# Side-chain swaps in a nanobody against YjbR

A phenylalanine sits on a helix of our target, the YjbR protein from Hyphomicrobiales, with aliphatic and acidic side chains around it. This is the site our nanobody is modelled against. All the structures and outcomes we discuss are computed rather than measured, and real binding may differ.

Here is the target: MATSPDDLRRIFLALPGVAESTHHGTMSFMVAKRFLGRIRDEDTVFALRCELDERDFLIEIEPEAFFTTDHYRGYPYVLIRLAAIDAERMAPLVERAWRMAAPKRLIASYDQARAAEG

And here is the starting binder: DVQLVESGGGLVQAGGSLRLSCAASGFTIIDYSMYWGRQAPGKGREWVSGISAGSGLTAYAKSVKGRFTISRDNAKNTLYLQMNNLKPEDTALYYCARWDKRRRRIAYWGQGTQVTVSS

This is the structural model for those sequences.
Amino acid sequence: MATSPDDLRRIFLALPGVAESTHHGTMSFMVAKRFLGRIRDEDTVFALRCELDERDFLIEIEPEAFFTTDHYRGYPYVLIRLAAIDAERMAPLVERAWRMAAPKRLIASYDQARAAEG
Amino acid sequence: DVQLVESGGGLVQAGGSLRLSCAASGFTIIDYSMYWGRQAPGKGREWVSGISAGSGLTAYAKSVKGRFTISRDNAKNTLYLQMNNLKPEDTALYYCARWDKRRRRIAYWGQGTQVTVSS
Repeated sequence: MATSPDDLRRIFLALPGVAESTHHGTMSFMVAKRFLGRIRDEDTVFALRCELDERDFLIEIEPEAFFTTDHYRGYPYVLIRLAAIDAERMAPLVERAWRMAAPKRLIASYDQARAAEG
Repeated sequence: DVQLVESGGGLVQAGGSLRLSCAASGFTIIDYSMYWGRQAPGKGREWVSGISAGSGLTAYAKSVKGRFTISRDNAKNTLYLQMNNLKPEDTALYYCARWDKRRRRIAYWGQGTQVTVSS
């Protein structure tokens, strides 16, 4: 029931325009030069872009997996304990982060392609 | 005034379905995270499901995942809980609630609607 660094690469890189990068010496992901998130704390925590209301929601319902710190107050990120969440559950959260940052045309192309896969 | 009124409960046989409604007034439901909870006789209140403000990220308690679906109709300012494959263990008073942004907690619980699942 854990998400590995390889799981993160598979999930993130499956989304259009996502590139792996390095942020403060750690594995990170970007779309259109906008930051999506990065691994932290010796590969045990992932900081993921997340709307503040969604962050509060996730922390309230599942505090074993989701948290924040005073450093992130007011910043749209949630901290995720990778040992407490599997890849199946991680994937939709990553897609939501991508939708926050990706250009509208990229989102439209992605949604159009998925609708055609009926 | 913030007010939540639940409806749609009743007596149903095991394996059956019910749809609960939660009519909201005093606020626009898309702007807040909304929740369903339940309380069986002699037990504490148990979280059942939630839906986040705006984008509508959903989550479910393990005991109901795959059987229950939370949704909302923003035009009707109404929250729903579709309950399928009901079990006697689902028997409870079901409440809806809204996120209190100021106090950072789930609040504004309604009076509840009774669901009774017979074997």

We number each chain sequentially, without an antibody scheme. At the start, the binder's Tyr35, Ser52, Leu57 and Ala59 surround that phenylalanine, target Phe57. Framework Trp47 rests on target Ile61, and the third binding loop, CDR3, meets target Asp56 and Glu60. Each step makes one swap in the working design, meaning the best binder so far.

1. We begin in CDR2 with leucine 57 to glutamine, which in terms of predicted binding is a long way backward from the working design. The leucine lies against target Phe57, Leu58, Leu93 and Arg96, whereas the glutamine variant has no reliable placement on the target. A polar amide probably makes a poor partner for this largely oily patch. We keep leucine.

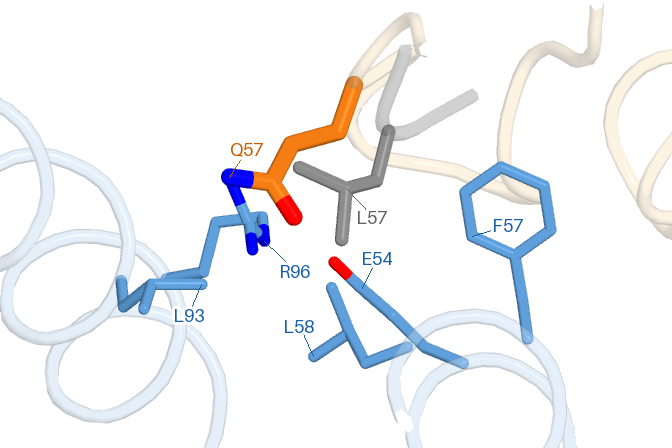
Leucine 57 to glutamine, with the old side chain gray, the new one orange, and target residues including Phe57, Leu58 and Leu93 blue. Dashes in these pictures mark polar contacts in a single prediction; only those that persist from model to model count as bonds in the text.

2. Next is the binder carrying alanine 59 to valine, which is predicted to underperform the working design. This CDR2 alanine touches target Phe57 and Ile61; with valine, the binding arrangement becomes uncertain. Both residues are nonpolar, so the likely trouble is fitting a branched side chain where a single methyl sits.

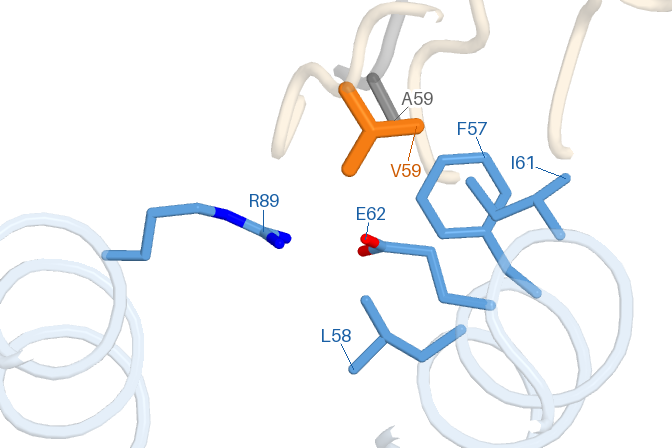
Alanine 59 to valine, near target Phe57, Leu58 and Ile61.

3. The isoleucine 106 to valine form is expected to grip the target more tightly. In CDR3, the isoleucine leans on target Glu60, while valine makes no consistent contact. Binder Trp47 moves its packing from target Ile61 to Glu60 and hydrogen-bonds there, and binder Ser52 bonds to target Glu54, although binder Trp99 leaves target Asp56. The shorter side chain may free the glutamate for Trp47. We carry valine forward.

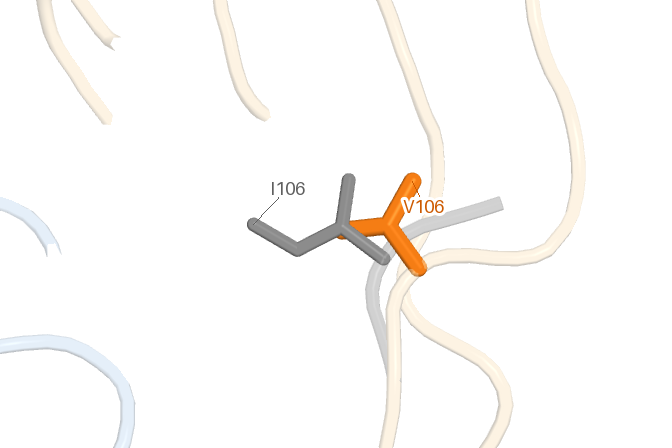
Isoleucine 106 to valine, with the old binder laid onto the new pose.

4. With glycine 50 to isoleucine, computed binding comes out much weaker than for the working design. This CDR2 glycine only grazes target Phe57 and Ile61, and the isoleucine variant finds no convincing fit. Those neighbours are hydrophobic, but there may simply be no space for a side chain.

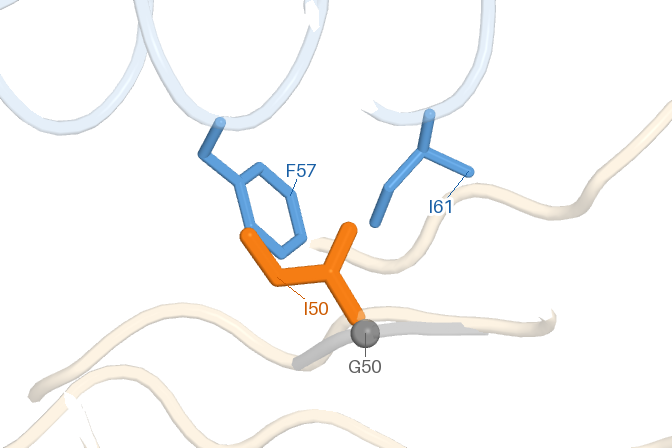
Glycine 50 to isoleucine, overlaid on the earlier pose beside target Phe57 and Ile61.

5. For predicted binding, alanine 53 to lysine is a setback. The CDR2 alanine scarcely reaches target Glu54, while lysine forms salt bridges with target Glu51 and Asp53. However, binder Ser55 loses its contacts with target Glu54 and Arg96, and binder Thr58 loses a backbone hydrogen bond to target Arg89. The new charge pairs apparently fail to repay those losses.

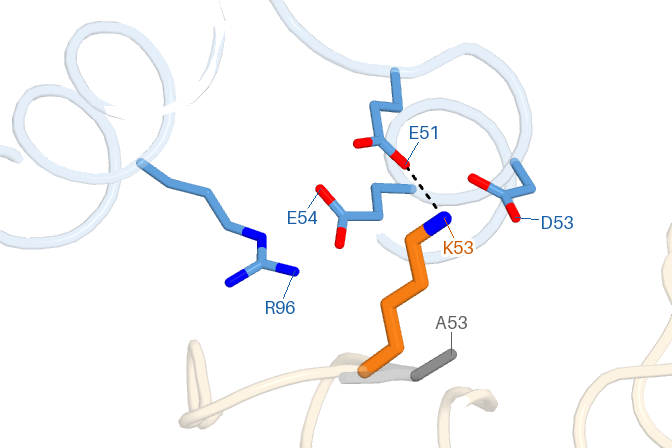
Alanine 53 to lysine, with target Glu51, Asp53, Glu54 and Arg96.

6. Now take the binder carrying glycine 50 to aspartate, which is modelled to bind far less well than the working design. Glycine's light touch on target Phe57 and Ile61 gives way to an unresolved interface. Aspartate probably crowds the spot, and burying its charge beside nonpolar groups would add a further cost.

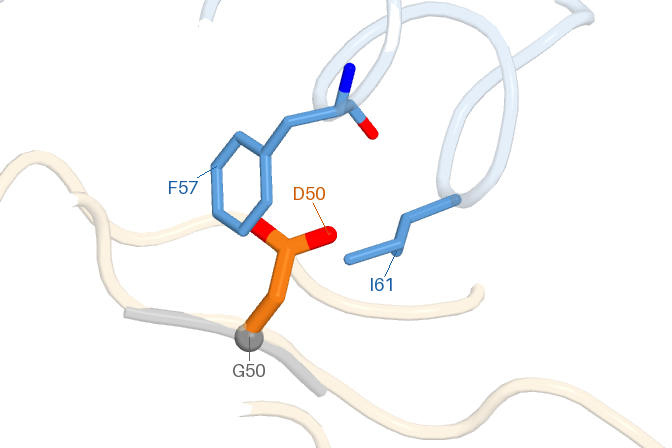
Glycine 50 to aspartate, placed on the earlier pose with target Phe57 and Ile61.

7. The leucine 57 to glycine form is predicted to hold the target much less tightly. In the working design, this leucine nestles against target Leu58 and Leu93; without it, the binder has no dependable position. Taken with the glutamine result, this suggests the patch needs a substantial nonpolar side chain.

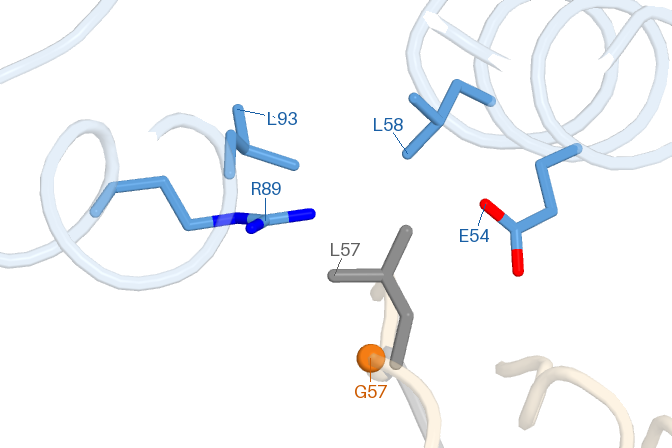
Leucine 57 to glycine, overlaid on the earlier pose near target Leu58 and Leu93.

8. With arginine 104 to tyrosine, modelled binding comes out far weaker. The CDR3 arginine makes a salt bridge with target Asp56, and the tyrosine variant cannot be placed with confidence. A neutral ring presumably cannot replace a flexible, positive side chain along this acidic stretch.

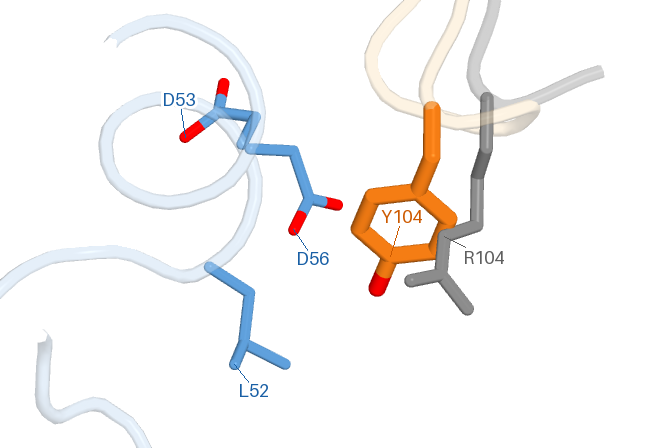
Arginine 104 to tyrosine, beside target Leu52, Asp53 and Asp56.

9. In terms of expected binding, glycine 50 to threonine is a large loss. Where glycine brushes target Phe57 and Ile61, threonine leaves us without a well-defined complex. Even a modest, uncharged side chain seems too much, which points to tight space or a backbone shape that suits glycine.

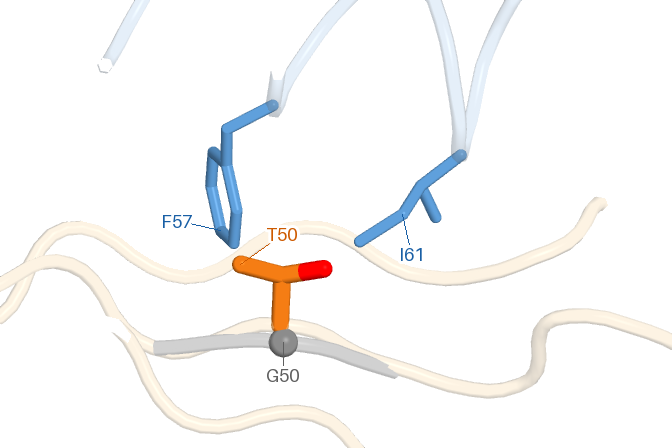
Glycine 50 to threonine, set on the earlier pose against target Phe57 and Ile61.

10. We turn to the binder carrying threonine 58 to isoleucine, which is predicted to outperform the working design. Both CDR2 residues hydrogen-bond to target Arg89 through their backbone, so the direct contact does not explain the result. Elsewhere, binder Leu57, Lys62 and Lys65 gain contacts with target Glu54, Glu64 and Ala84, respectively, while binder Ser52 and Ala59 lose theirs with target Glu54 and Phe57. Isoleucine joins the working design.

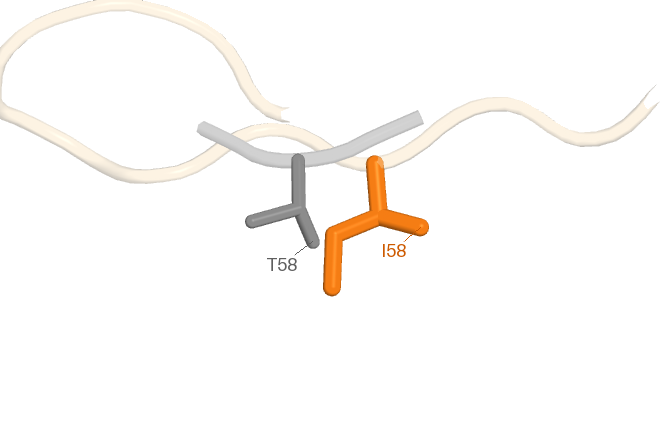
Threonine 58 to isoleucine, with no target residue near enough to draw.

11. The serine 52 to tryptophan form has a much looser predicted grip. The small CDR2 serine sits against target Phe57, but with tryptophan no clear binding mode emerges. Aromatic rings can stack well, yet here the bulky indole probably keeps the surfaces apart.

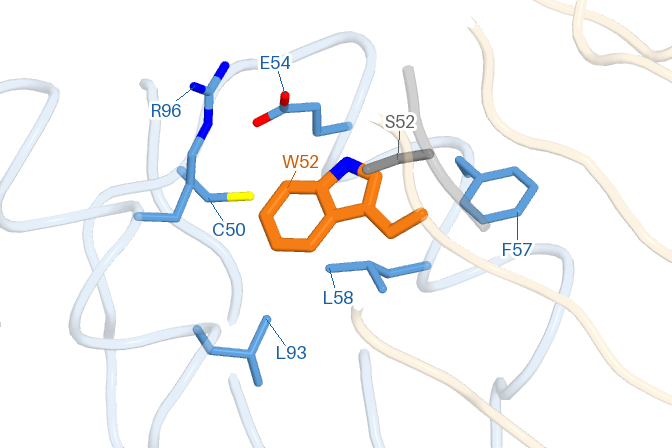
Serine 52 to tryptophan, among target residues including Glu54, Phe57 and Leu58.

12. With serine 55 to glutamate, computed binding comes out weaker. This CDR2 serine hydrogen-bonds to target Glu54 and rests on target Arg96. Glutamate makes a backbone hydrogen bond to that arginine, but no salt bridge. Binder Ser52 and Leu57 gain contacts, while binder Tyr60 and Lys65 lose hydrogen bonds. A negative charge near target Glu54 may be part of the cost.

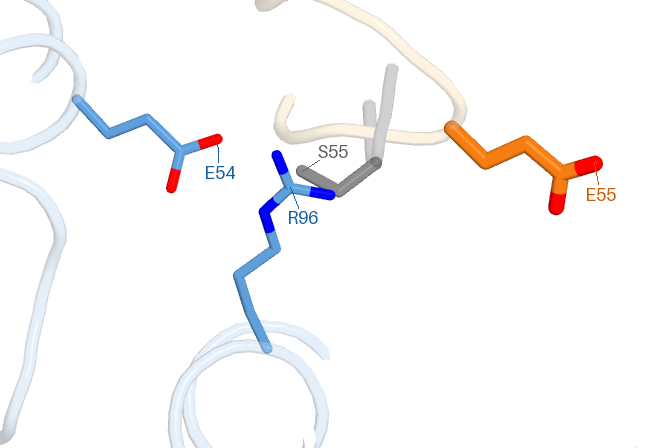
Serine 55 to glutamate, with target Glu54 and Arg96.

13. For predicted binding, tryptophan 99 to methionine is an improvement. By now the CDR3 tryptophan has no persistent target contact, whereas methionine lies against target Asp56 and Glu60. The binder shifts: its Tyr35 reaches target Glu60, and its Trp47 bonds to that residue's backbone and regains target Ile61. Binder Ser55, Ile58 and Tyr60 give up hydrogen bonds. A slimmer, flexible side chain may let the binder settle along the helix. We adopt methionine.

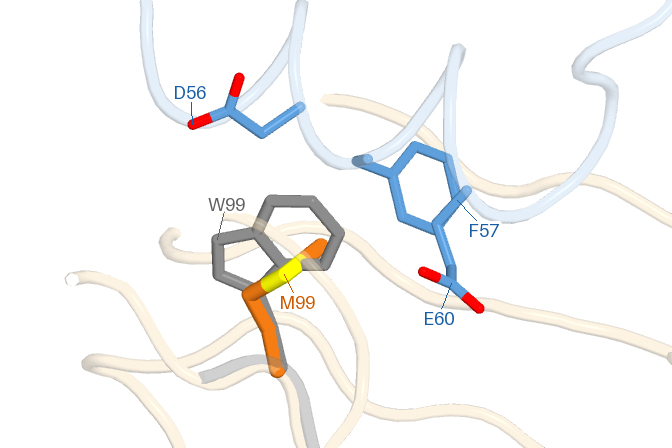
Tryptophan 99 to methionine near target Asp56, Phe57 and Glu60, with the old binder laid onto the new pose.

14. Consider the binder carrying methionine 34 to valine, which falls far short of the working design in modelled binding. Either CDR1 residue only skims target Phe57. But neighbouring Tyr35 loses target Phe57 and Glu60, and binder Trp47 moves its hydrogen bond from the target backbone at Glu60 to Ile61. New contacts with target Glu62 and Glu88 do not appear to compensate. The methionine may matter indirectly, by positioning the tyrosine.

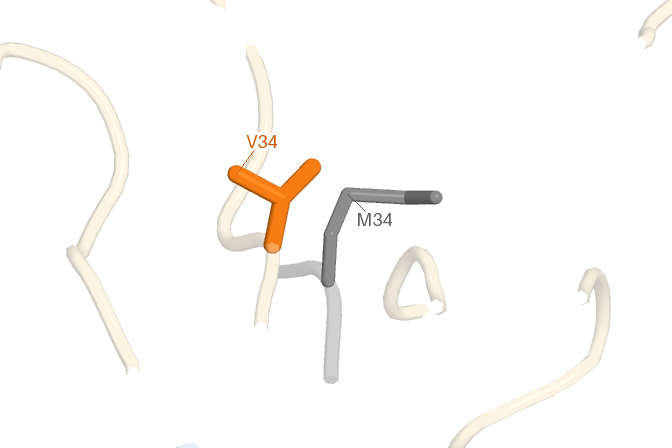
Methionine 34 to valine, with no target residue within drawing range.

15. The serine 52 to threonine form is expected to grip far less tightly. Threonine retains serine's contact with target Phe57 and adds target Glu54, but binder Ser33 comes off Phe57 and binder Met99 off target Glu60. As with tryptophan, added bulk seems to disturb the fit, even when it is just one methyl group.

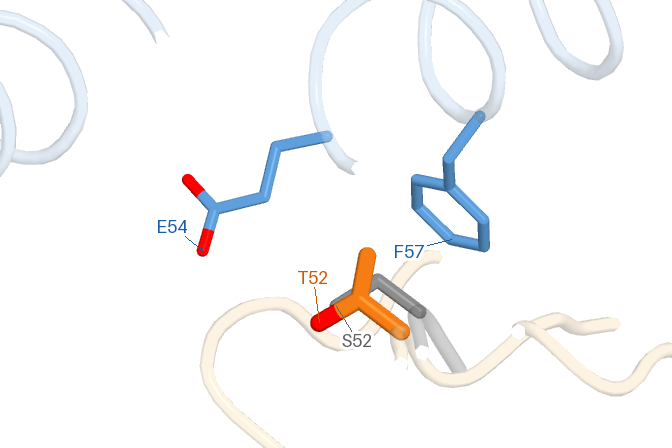
Serine 52 to threonine, beside target Glu54 and Phe57.

16. With glycine 50 to tyrosine, predicted binding comes out much weaker. Glycine just reaches target Phe57 and Ile61, and the tyrosine variant has no trustworthy placement. Aliphatic, acidic, polar and aromatic replacements all fare alike, so lack of room is a likelier cause than any particular chemistry.

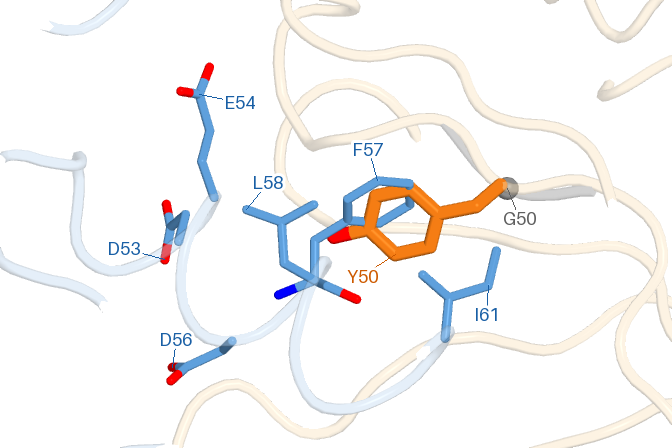
Glycine 50 to tyrosine, overlaid on the earlier pose with target residues including Phe57 and Ile61.

17. In terms of computed binding, valine 106 to arginine is a move backward. Valine now touches target Glu60 and hydrogen-bonds to it through the binder backbone. Arginine keeps both contacts and adds a salt bridge, but binder Trp47 loses its packing and hydrogen bonds with the same glutamate. As with isoleucine, a larger residue here may compete with Trp47.

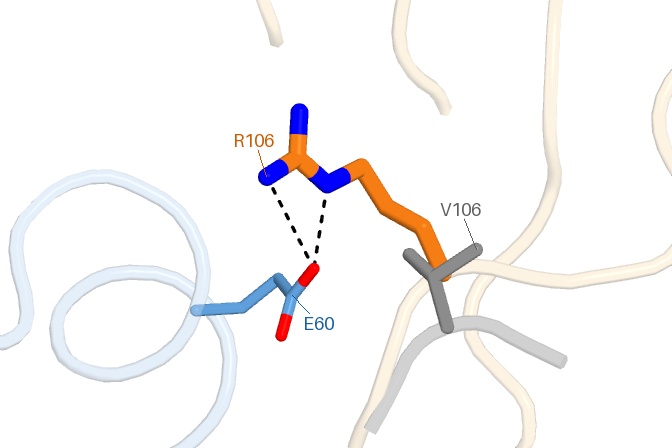
Valine 106 to arginine, next to target Glu60.

18. Take the binder carrying serine 52 to arginine, which is predicted to underperform the working design by a wide margin. Serine fits against target Phe57, while arginine leaves the binder's position in doubt. Despite the acidic target residues nearby, size probably dominates, as it seems to for threonine and tryptophan. We keep serine.

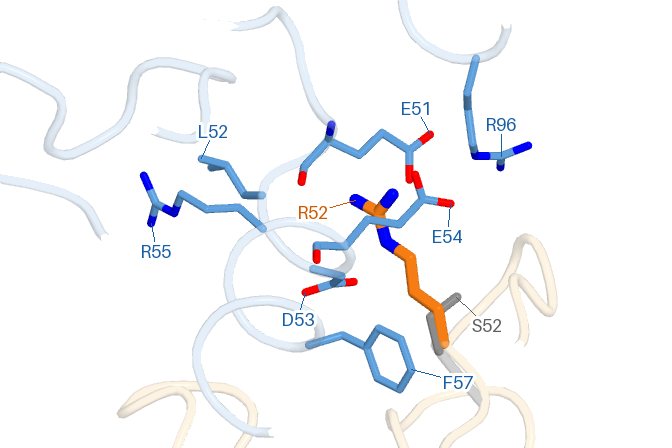
Serine 52 to arginine, placed on the earlier pose near target Asp53, Glu54 and Phe57.

Our best design therefore carries three swaps: isoleucine 106 to valine, threonine 58 to isoleucine and tryptophan 99 to methionine. It is predicted to bind far better than the starting nanobody, with moderate confidence in the modelled interface.

Here is its sequence: DVQLVESGGGLVQAGGSLRLSCAASGFTIIDYSMYWGRQAPGKGREWVSGISAGSGLIAYAKSVKGRFTISRDNAKNTLYLQMNNLKPEDTALYYCARMDKRRRRVAYWGQGTQVTVSS

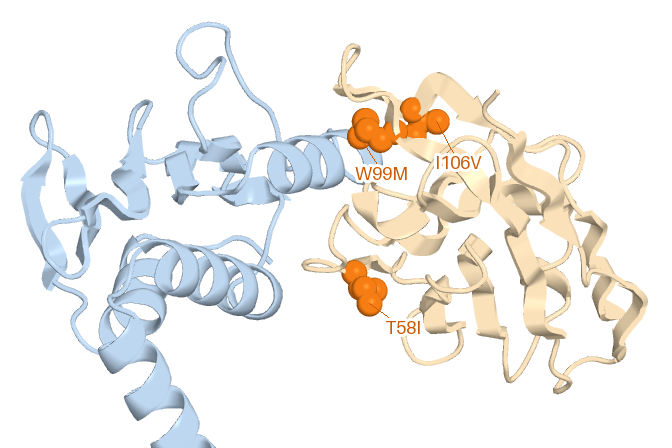
The whole final complex, with the target pale blue, the binder pale orange and the side chains that differ from the start as orange spheres.

So what does this target want? The predictions favor a close fit around target Phe57, supplied by binder Ser33, Tyr35, Ser52, Leu57 and Ala59. They favor a hydrophobic leucine at binder position 57, reaching target Leu58 and Leu93, and very small residues nearby: glycine at 50, serine at 52 and alanine at 59. Binder Met34 and Ile58 are also preferred, perhaps for indirect reasons.

Along the acidic side, they favor binder Trp47 packing against and hydrogen-bonding to target Glu60, accompanied by a flexible methionine at 99 and a compact valine at 106. Arginine is preferred to tyrosine at binder position 104, although in the final model it rests on target Asp56 without the salt bridge and lies near the like-charged target Arg55.

The predictions argue against adding bulk around target Phe57, stripping nonpolar surface from binder position 57, or placing an acid at binder position 55. They also warn against new salt bridges that come at the expense of existing contacts.